Mutating an antibody Fv against a bacterial 4-oxalocrotonate tautomerase family protein

Target, a bacterial 4-oxalocrotonate tautomerase family protein: MPLIQIKGISGVLNSEKKKELIEKVTDAVVSVEGEGLRPVTWVLLEEIPFGNWAVGGKPVTKDCVNKMIADPAAACSS

Starting Fv, with VH and VL each numbered sequentially: VH: QVQLQQSGAELMKPGASVKISCKSTGYTFTDYYIEWIKQRPGHGLEWIGEIKPKYGRTNYNEKFKGKATFTADTSSNTAYMQLSSLTFEDSAVYYCARSAYYIDIDGMDYWGQGTSVTVSS VL: DIVMTQSPSSLSASLGGRVTITCKASQDLYIYLGWYQHRPGKGPRLLIHYISTLAPGIPSRFSGGGSGRDYSFNISNLEPEDIATYYCLQHYEPSTFGGGTKLEIK

The predicted pose of the binder on its target:
Amino acid sequence: MPLIQIKGISGVLNSEKKKELIEKVTDAVVSVEGEGLRPVTWVLLEEIPFGNWAVGGKPVTKDCVNKMIADPAAACSS
Amino acid sequence: QVQLQQSGAELMKPGASVKISCKSTGYTFTDYYIEWIKQRPGHGLEWIGEIKPKYGRTNYNEKFKGKATFTADTSSNTAYMQLSSLTFEDSAVYYCARSAYYIDIDGMDYWGQGTSVTVSS
Amino acid sequence: DIVMTQSPSSLSASLGGRVTITCKASQDLYIYLGWYQHRPGKGPRLLIHYISTLAPGIPSRFSGGGSGRDYSFNISNLEPEDIATYYCLQHYEPSTFGGGTKLEIK
């Protein structure tokens, strides 16, 4: 019974994108392990609030992430 | 060229059901959602829900659960919305629209021309 | 449900002028805010998604901005084809349109 855990930052994915991610991850797993395992493939998506997700001790900011999603050419350091 | 062509206007009686079609051309039908939107005369736009044709997965606005039912036929690239137990409040123009949740576009980028449904006794 | 409060409900402006429409959300939308145009006799069309990103083929006289709960939409250099009703749409959660803004050009 495969178990996939995904940790992300709350607010980055809307409700539709979370559904799509879960479905695509499930598809990927069963495409390798066999379609018969689909009913027993578990995907757990856990969201962590901004402020509780940090890199090098610096919390990832909402504004930085929103800029990167909206404009792939955008860059931010915090 | 992306196009969504909706079925023609419907004149219906209260209590009946109606099925509106939305035929897609010019893109890979199964890669996108089909959204359904209602606009009553003198009112703004109201989201009814959506279907992902690849799996038949639906998501309904709670207000429209039991009223609207979505289906899709991938062999004809056509989405359908059925409205049941029609009342006067169901008199509106109904739109279908294509949407993507992918990086480049996140919204309803192509719309059908609308289908007028009139419910009268 | 996320409540979208759009204002004004109507406005009138001159050709070549500039208008601003606002939407206030009952909660943070992150990036999930778009703007739609509904011209008389035509289907709606997407103008802006991700708060400020122009949809393909949309002229730069349309613009959007804001963050958190407060969002704005601007049209500069108004043209006759801009006579329409404009809607914000959130889709962070089950989609909700703003009440619409009817633009007239005098």
């Amino acid at each position: 019974m495969p178990l996939i855990q995904i940790k992300g930052i709350s607010g980055v994915l809307n409700s539709e994108k979370k559904k799509e991610l879960i479905e695509k991850v499930t598809d990927a797993v069963v495409s390798v392990e066999g379609e018969g395992l689909r009913p027993v493939t578990w995907v757990l998506l856990e969201e962590i609030p901004f402020g509780n997700w940090a890199v090098g001790g610096k919390p990832v900011t909402k504004d930085c992430v929103n800029k990167m999603i909206a404009d792939p050419a955008a860059a931010c350091s915090s | 060229q992306v196009q969504l062509q909706q079925s023609g206007a419907e004149l219906m009686k209260p209590g009946a059901s109606v099925k509106i079609s939305c035929k897609s051309t010019g893109y890979t039908f199964t890669d996108y959602y089909i959204e359904w939107i209602k606009q009553r005369p003198g009112h703004g736009l109201e989201w009814i829900g959506e279907i992902k044709p690849k799996y038949g997965r639906t998501n309904y606005n709670e207000k429209f659960k039991g009223k609207a039912t979505f289906t899709a036929d991938t062999s004809s690239n056509t989405a359908y919305m059925q409205l049941s137990s029609l009342t006067f409040e169901d008199s509106a123009v109904y739109y279908c629209a294509r949407s993507a949740y992918y990086i480049d576009i996140d919204g309803m980028d192509y719309w059908g021309q609308g289908t007028s449904v009139t419910v009268s006794s | 449900d996320i409540v979208m409060t759009q204002s004004p409900s109507s406005l009138s402006a001159s050709l070549g002028g500039r208008v601003t429409i606002t939407c206030k959300a009952s909660q943070d939308l992150y990036i999930y805010l778009g703007w739609y145009q509904h011209r008389p006799g035509k289907g709606p069309r997407l103008l802006i998604h991700y708060i400020s990103t122009l949809a393909p083929g949309i002229p730069s006289r349309f613009s959007g901005g804001g963050s958190g709960r407060d969002y704005s939409f601007n049209i500069s250099n108004l043209e006759p084809e801009d006579i329409a009703t404009y809607y914000c749409l959130q889709h962070y959660e089950p989609s909700t349109f703003g009440g619409g803004t009817k633009l007239e050009i005098k």

All structures and binding effects described here were computed, and none was measured.

Candidate 1. Mutating VH Asp106 to Trp and VL Tyr32 to Asn was predicted to be harmful. Asp106 had formed a salt bridge with target Lys17, while Tyr32 lay against target Val12, Leu13, Asn14 and Lys17 and hydrogen bonded to the loop backbone. The variant could not be placed reliably, but losing both a complementary charge and a broad aromatic surface was a plausible cause.

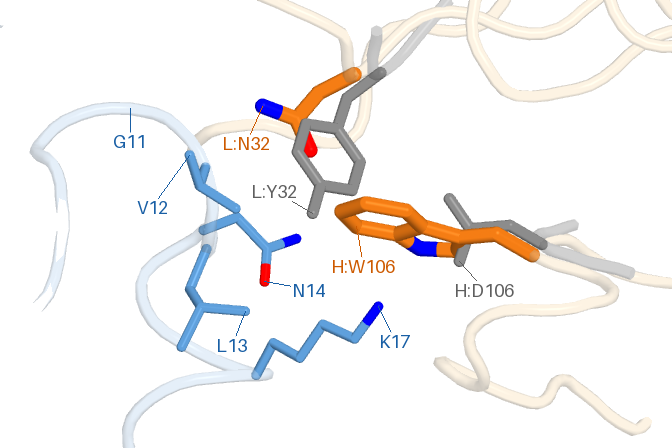
VL Tyr32 to Asn and VH Asp106 to Trp near target Val12, Asn14 and Lys17, with old side chains gray, new ones orange and target residues blue. Only one of the repeated predictions is pictured each time, with dashes for its possible hydrogen bonds; some don't hold up in repeat predictions, and the text doesn't count them.

Candidate 2. VH Tyr33 to Phe with VL Tyr30 to Asp gave a much poorer predicted binder. Tyr33 had hydrogen bonded to target Glu16 and Glu20, which Phe cannot do. Tyr30 had covered target Gly11, Phe50 and Lys62, a patch probably ill suited to a short, charged side chain. No dependable binding mode emerged, and the starting Fv remained the running best.

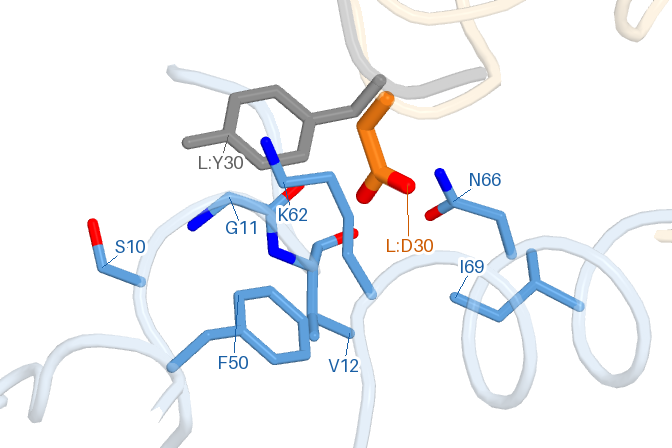
VL Tyr30 to Asp, laid onto the earlier design's pose, near target Gly11, Phe50 and Lys62.

Candidate 3. With VL Thr53 to Leu and VL Tyr92 to Asn, predicted affinity was lower. Thr53 had only grazed target Ala70, whereas Tyr92 rested against target Gly11 and Asn14. That made the lost ring the likelier cause, though the model was too uncertain to show new contacts.

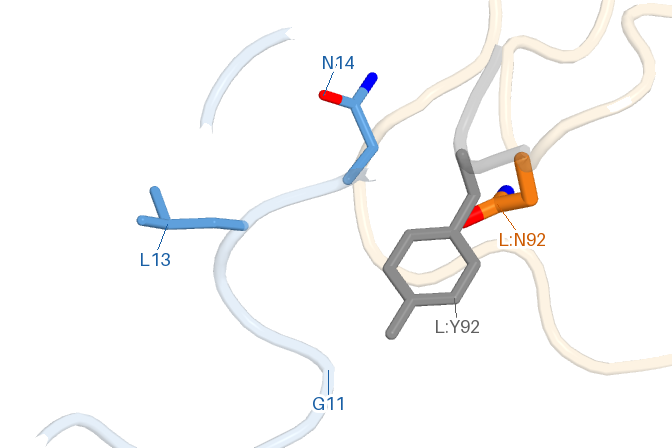
VL Tyr92 to Asn near target Gly11, Leu13 and Asn14.

Candidate 4. VH Tyr33 to His plus VL Thr53 to Val was predicted to bind far more tightly, and became the running best. His33, in CDR-H1, kept the hydrogen bond and packing with target Glu16 but gave up the bond to Glu20. Val53, in CDR-L2, settled against target Ala70, as might be expected when a methyl replaces a hydroxyl beside a nonpolar residue. VL Tyr32 also gained a hydrogen bond to target Lys17. Neither mutation could be credited alone.

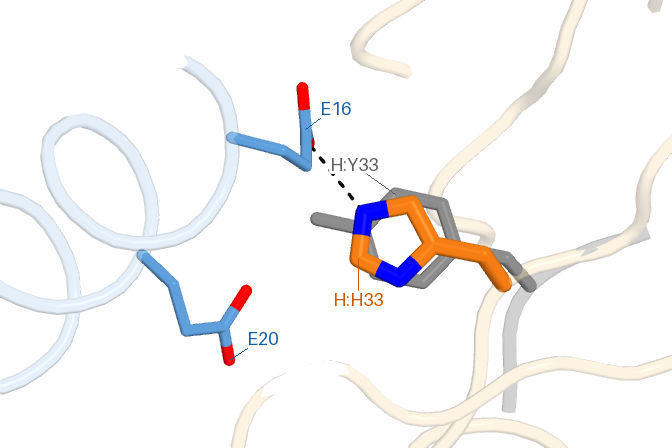
VH Tyr33 to His near target Glu16 and Glu20.

Candidate 5. The calculation strongly disfavored VH Tyr102 to Lys with VL Tyr92 to Asp. Tyr102 had leaned on target Glu20 and Lys24. Tyr92 had covered target Gly11 and Asn14, with a backbone hydrogen bond to Ser15. The variant's placement was unreliable, but a small polar residue at VL 92 had again accompanied a loss.

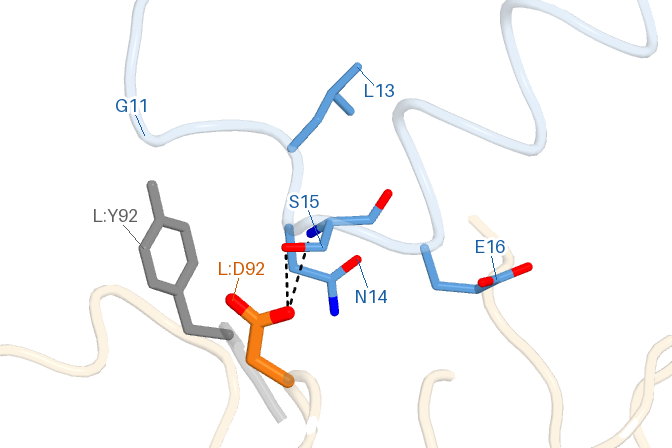
VL Tyr92 to Asp near target Gly11, Asn14 and Ser15.

Candidate 6. VH Lys54 to Leu and VH Tyr102 to Asp made a poorer predicted binder. Lys54 had paired with target Asp27, and neither new residue held a lasting contact. The bond from VL Tyr32 to target Lys17 also disappeared. Removing a positive charge and adding a negative one probably suited this acidic helix face poorly.

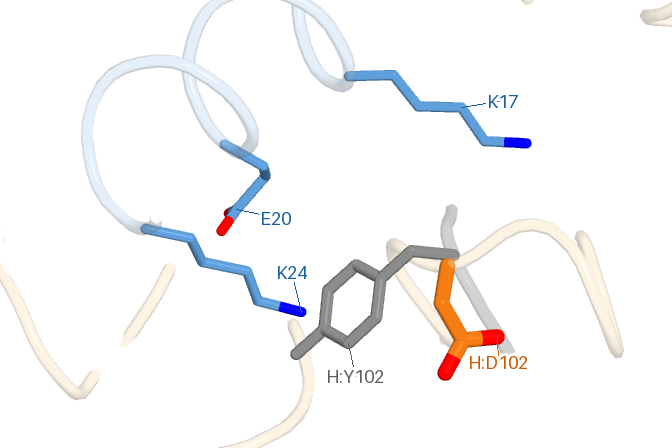
VH Tyr102 to Asp near target Lys17, Glu20 and Lys24.

Candidate 7. Reverting VH His33 to Tyr while mutating VH Tyr55 to Arg lowered predicted affinity. Tyr33 bonded to target Glu16 and Glu20 again. In CDR-H2, Tyr55 had lain against target Glu23 and Asp27, hydrogen bonding to the latter; Arg55 formed salt bridges with both but approached target Arg38. The contacts alone did not explain the drop, which could have come from that repulsion or from losing His33.

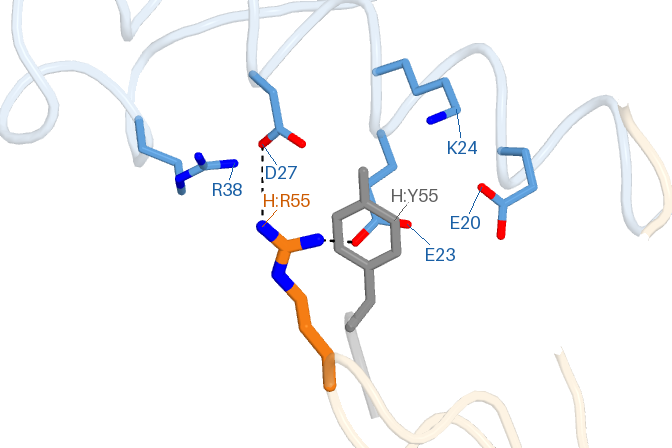
VH Tyr55 to Arg near target Glu23, Asp27 and Arg38.

Candidate 8. VL Tyr50 to Phe together with VL His91 to Arg was disfavored by the calculation. Phe50 still touched target Ile69 but lacked the hydroxyl that had bonded to Lys17. Arg91 kept the backbone hydrogen bond to target Asn14 and added no contact for its charge. VL Tyr30 also slipped off target Phe50, and new contacts between VH His33 and target Glu20 evidently did not compensate.

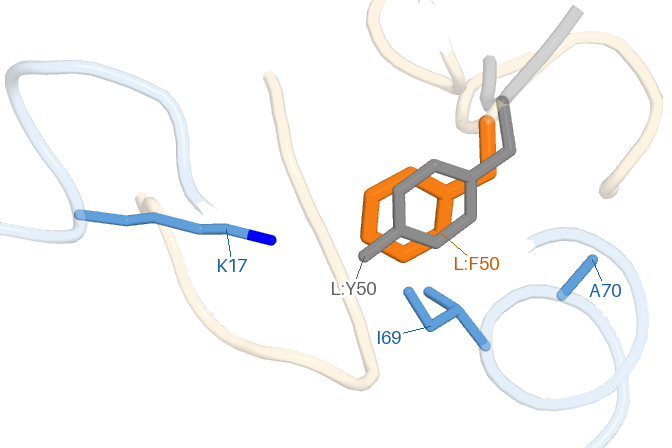
VL Tyr50 to Phe near target Lys17, Ile69 and Ala70.

Candidate 9. The Fv carrying VH Tyr55 to Asn and VL Tyr92 to Leu was predicted to bind much more weakly. Asn55 hydrogen bonded to target Glu23 but no longer reached Asp27. Leu92 retained the contacts with target Asn14 and Ser15 but left Gly11, and VL Tyr32 lost its bond to target Lys17. VH His33 and Lys52 picked up polar contacts, but the shorter replacements apparently covered too little surface.

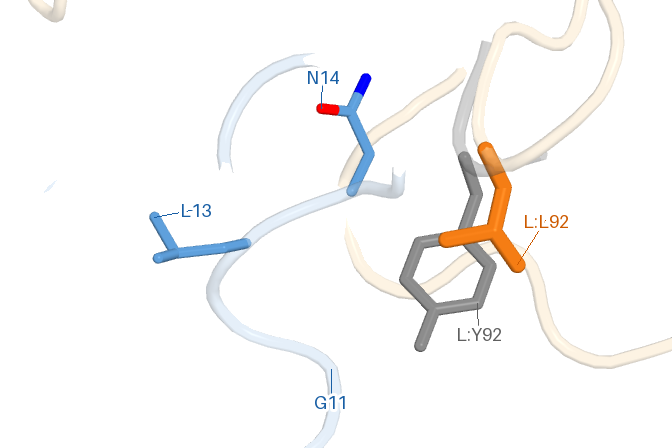
VL Tyr92 to Leu near target Gly11, Leu13 and Asn14.

Candidate 10. VH Asp106 to Asn with VL Tyr32 to Phe was predicted to be very harmful. Neutral Asn106 lost the salt bridge to target Lys17. Phe32 still lay along target Val12 to Asn14 but made none of the tyrosine's hydrogen bonds. VL Tyr50 let go of Lys17 too, and VH Arg57 and Tyr101 each lost a contact. Similar shapes, it seemed, could not replace the charge and the hydroxyl.

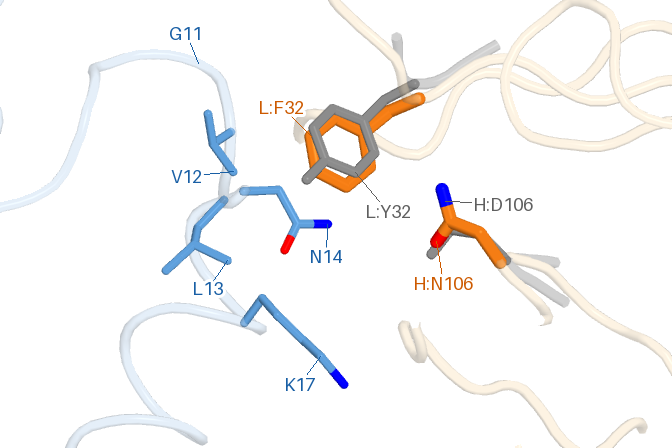
VL Tyr32 to Phe and VH Asp106 to Asn near target Val12, Asn14 and Lys17.

Candidate 11. Predicted affinity fell sharply with VH Tyr55 to Ile and VH Arg57 to Ala. Arg57 had formed salt bridges with target Glu16, Glu20 and Glu23 and rested against Lys19; Ala kept none of this. Ile55 only brushed target Glu23. VH Lys54 and Tyr101 lost their contacts as well, suggesting that the grip on the whole helix had loosened.

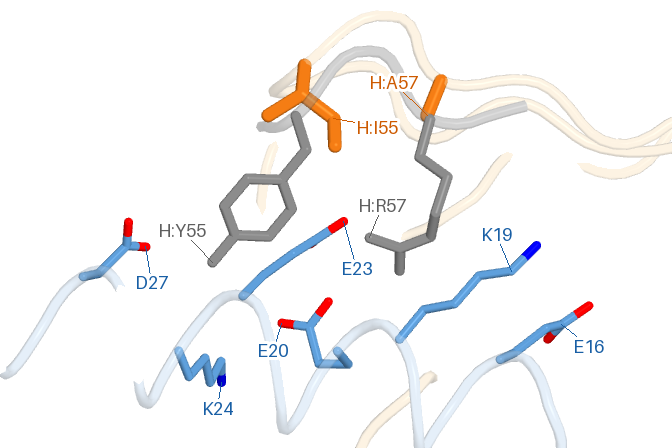
VH Arg57 to Ala and VH Tyr55 to Ile near target Glu16, Glu20, Glu23 and Asp27.

Candidate 12. Combining VH Tyr55 to Arg, VH Tyr102 to Leu and VL His91 to Asp gave a better predicted binder, and all three were carried forward. Arg55 paired with target Asp27, though it was again near Arg38. Leu102 gave up the tyrosine's packing, Asp91 kept the backbone bond to target Asn14, and VL Tyr32 lost its bond to target Lys17. The new salt bridge may have helped, but Arg55 had also appeared in candidate 7, so its value remained unclear.

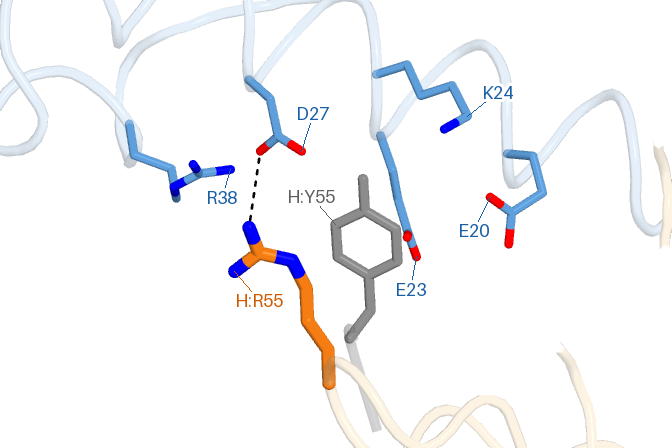
VH Tyr55 to Arg near target Glu23, Asp27 and Arg38.

Candidate 13. VH Tyr101 to Phe, VL Ile31 to Asn and VL Glu93 to Ala were together strongly disfavored by the calculation. Tyr101 had sat against target Glu16 and Lys17, Ile31 against target Asn66 and Ile69, and Glu93 lightly against target Ser15. Without a trustworthy model the cause stayed open, although losing the nonpolar match between Ile31 and Ile69 was plausible.

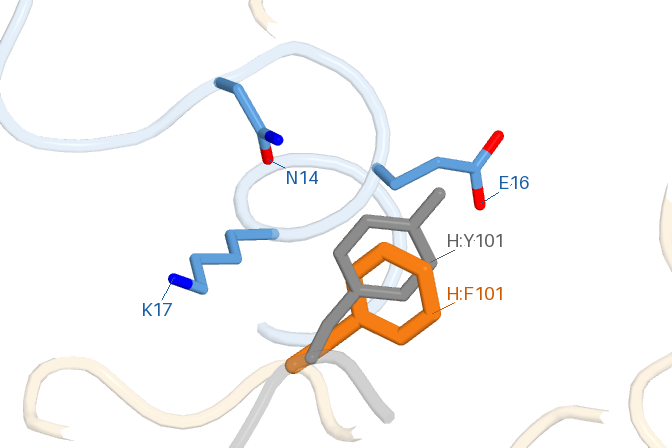
VH Tyr101 to Phe near target Asn14, Glu16 and Lys17.

Candidate 14. VH Ile103 to Pro with VL Pro94 to Gly was predicted to be helpful, and this became the running best. Neither original residue had consistently touched the target. Afterwards Pro103 just grazed target Ile69 and Gly94 stayed clear, so contacts explained little. Proline restricts a backbone and glycine frees it, which may have adjusted the shapes of CDR-H3 and CDR-L3.

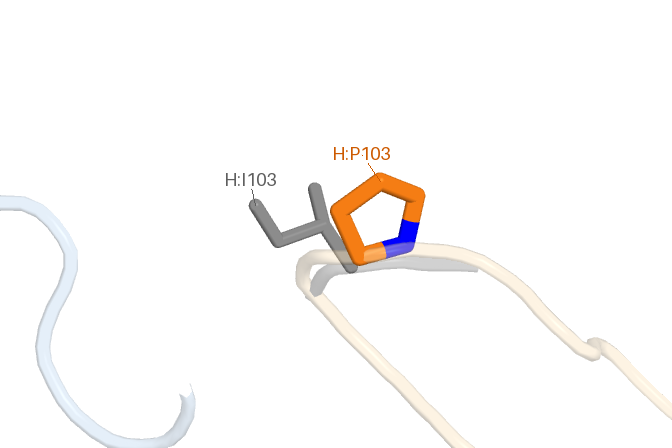
VH Ile103 to Pro, with no target residue close enough to be drawn.

Candidate 15. Mutating VH Arg55 to Asp and VL Tyr32 to Asp yielded a far poorer predicted binder. Arg55 had by then bridged target Glu23 and Asp27, which would probably repel an aspartate. Asp32 removed the ring and hydroxyl that had fitted the target loop from Val12 to Asn14. The complex could not be modelled with confidence.

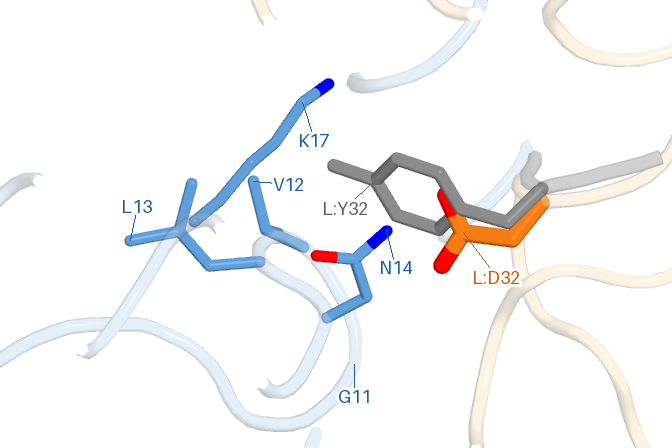
VL Tyr32 to Asp near target Val12, Leu13, Asn14 and Lys17.

Candidate 16. The variant with VH Lys52 to Asn and VL Tyr30 to Ser was predicted to bind more weakly. Asn52 replaced a salt bridge to target Glu20 with a hydrogen bond. Ser30 bonded to the backbone of target Gly11 but could not reach Phe50 or Lys62. Contacts shifted around VH His33, Arg55 and Asn59, apparently without making up for the lost charge and surface.

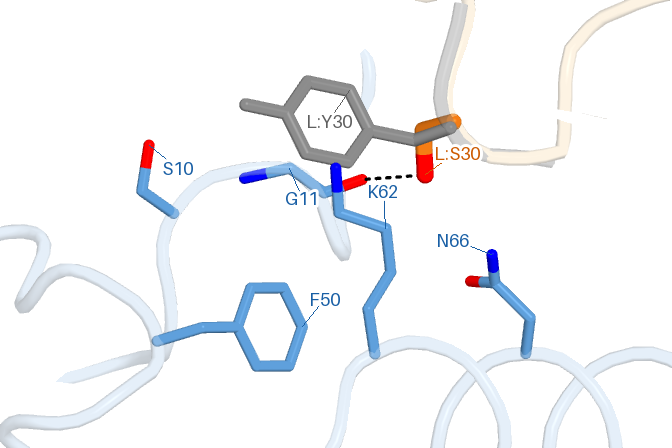
VL Tyr30 to Ser near target Gly11, Phe50 and Lys62.

Candidate 17. VH Glu50 to Ile, VL Asp28 to Glu and VL Glu93 to Ile were predicted to be harmless, leaving the running best unchanged. Ile50 replaced a like-charge approach to target Glu16 with packing, and Glu28 preserved the salt bridge to target Lys62. Ile93 lost a hydrogen bond to target Ser15, so gains and losses may have cancelled.

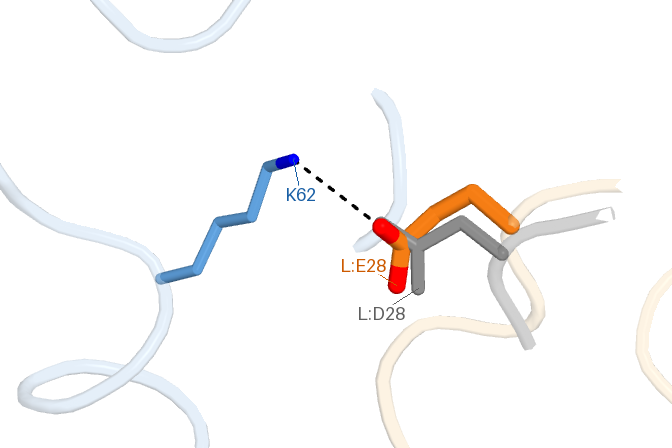
VL Asp28 to Glu near target Lys62.

Candidate 18. With VH Tyr101 to Ile, VH Leu102 to Gln and VL Tyr50 to Ile, predicted affinity was lower. Ile101 touched target Glu20 instead of Glu16 and Lys17, while Gln102, like Leu, hardly met Lys17. Ile50 lost both the bond to Lys17 and the contact with target Ile69, and VH His33 packed less well. Removing two tyrosines around Lys17 was the likely cost.

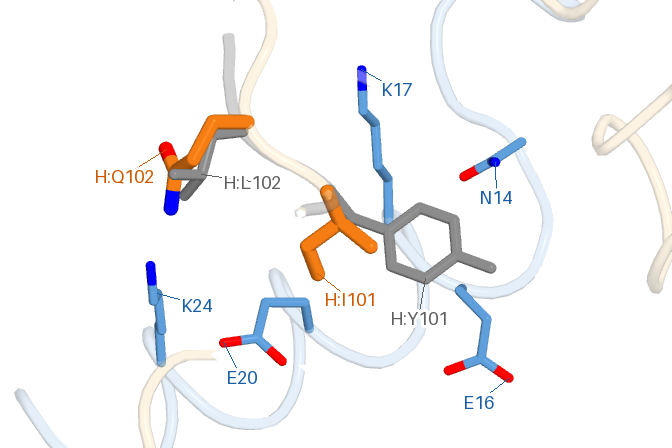
VH Tyr101 to Ile and VH Leu102 to Gln near target Glu16, Lys17 and Glu20.

The overall best was candidate 14, a far better predicted binder than the start, with a confidently modelled interface. It carried VH His33, Arg55, Leu102 and Pro103, and VL Val53, Asp91 and Gly94.

Final Fv: VH: QVQLQQSGAELMKPGASVKISCKSTGYTFTDYHIEWIKQRPGHGLEWIGEIKPKRGRTNYNEKFKGKATFTADTSSNTAYMQLSSLTFEDSAVYYCARSAYLPDIDGMDYWGQGTSVTVSS VL: DIVMTQSPSSLSASLGGRVTITCKASQDLYIYLGWYQHRPGKGPRLLIHYISVLAPGIPSRFSGGGSGRDYSFNISNLEPEDIATYYCLQDYEGSTFGGGTKLEIK

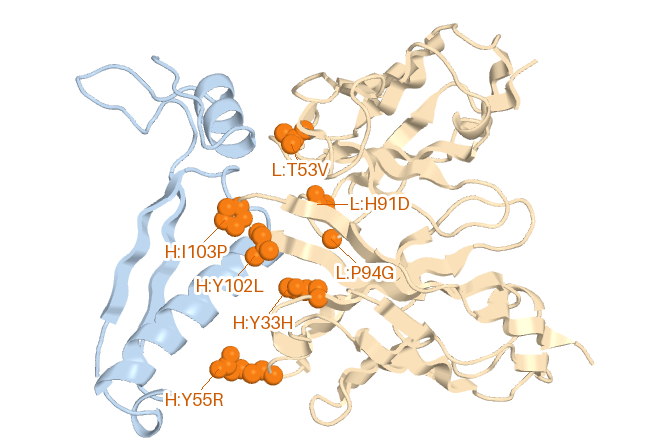
The final complex, with the target pale blue, the Fv pale orange and side chains that differ from the start as orange spheres.

Mutations were always made in groups, so preferences at single positions remained inferences. On the target's acidic helix face (Glu16, Glu20, Glu23 and Asp27), the predictions favored long, positive side chains: VH Lys52, Lys54 and Arg57, with Arg or Tyr at VH 55 and His at VH 33. Around target Lys17 they favored the negative charge of VH Asp106, the hydroxyl of VL Tyr50 and the ring of VH Tyr101.

Along the target loop from Gly11 to Asn14, the predictions favored tyrosines at VL 30, 32 and 92, with VL 32 supplying hydrogen bonds as well as packing. Nonpolar VL Ile31 and Val53 suited target Ile69 and Ala70, and either acid at VL 28 paired with target Lys62. The changes to avoid were shrinking those tyrosines, removing the hydroxyls at VL 32 and 50, neutralizing the salt bridges, and placing acids opposite the acidic helix face.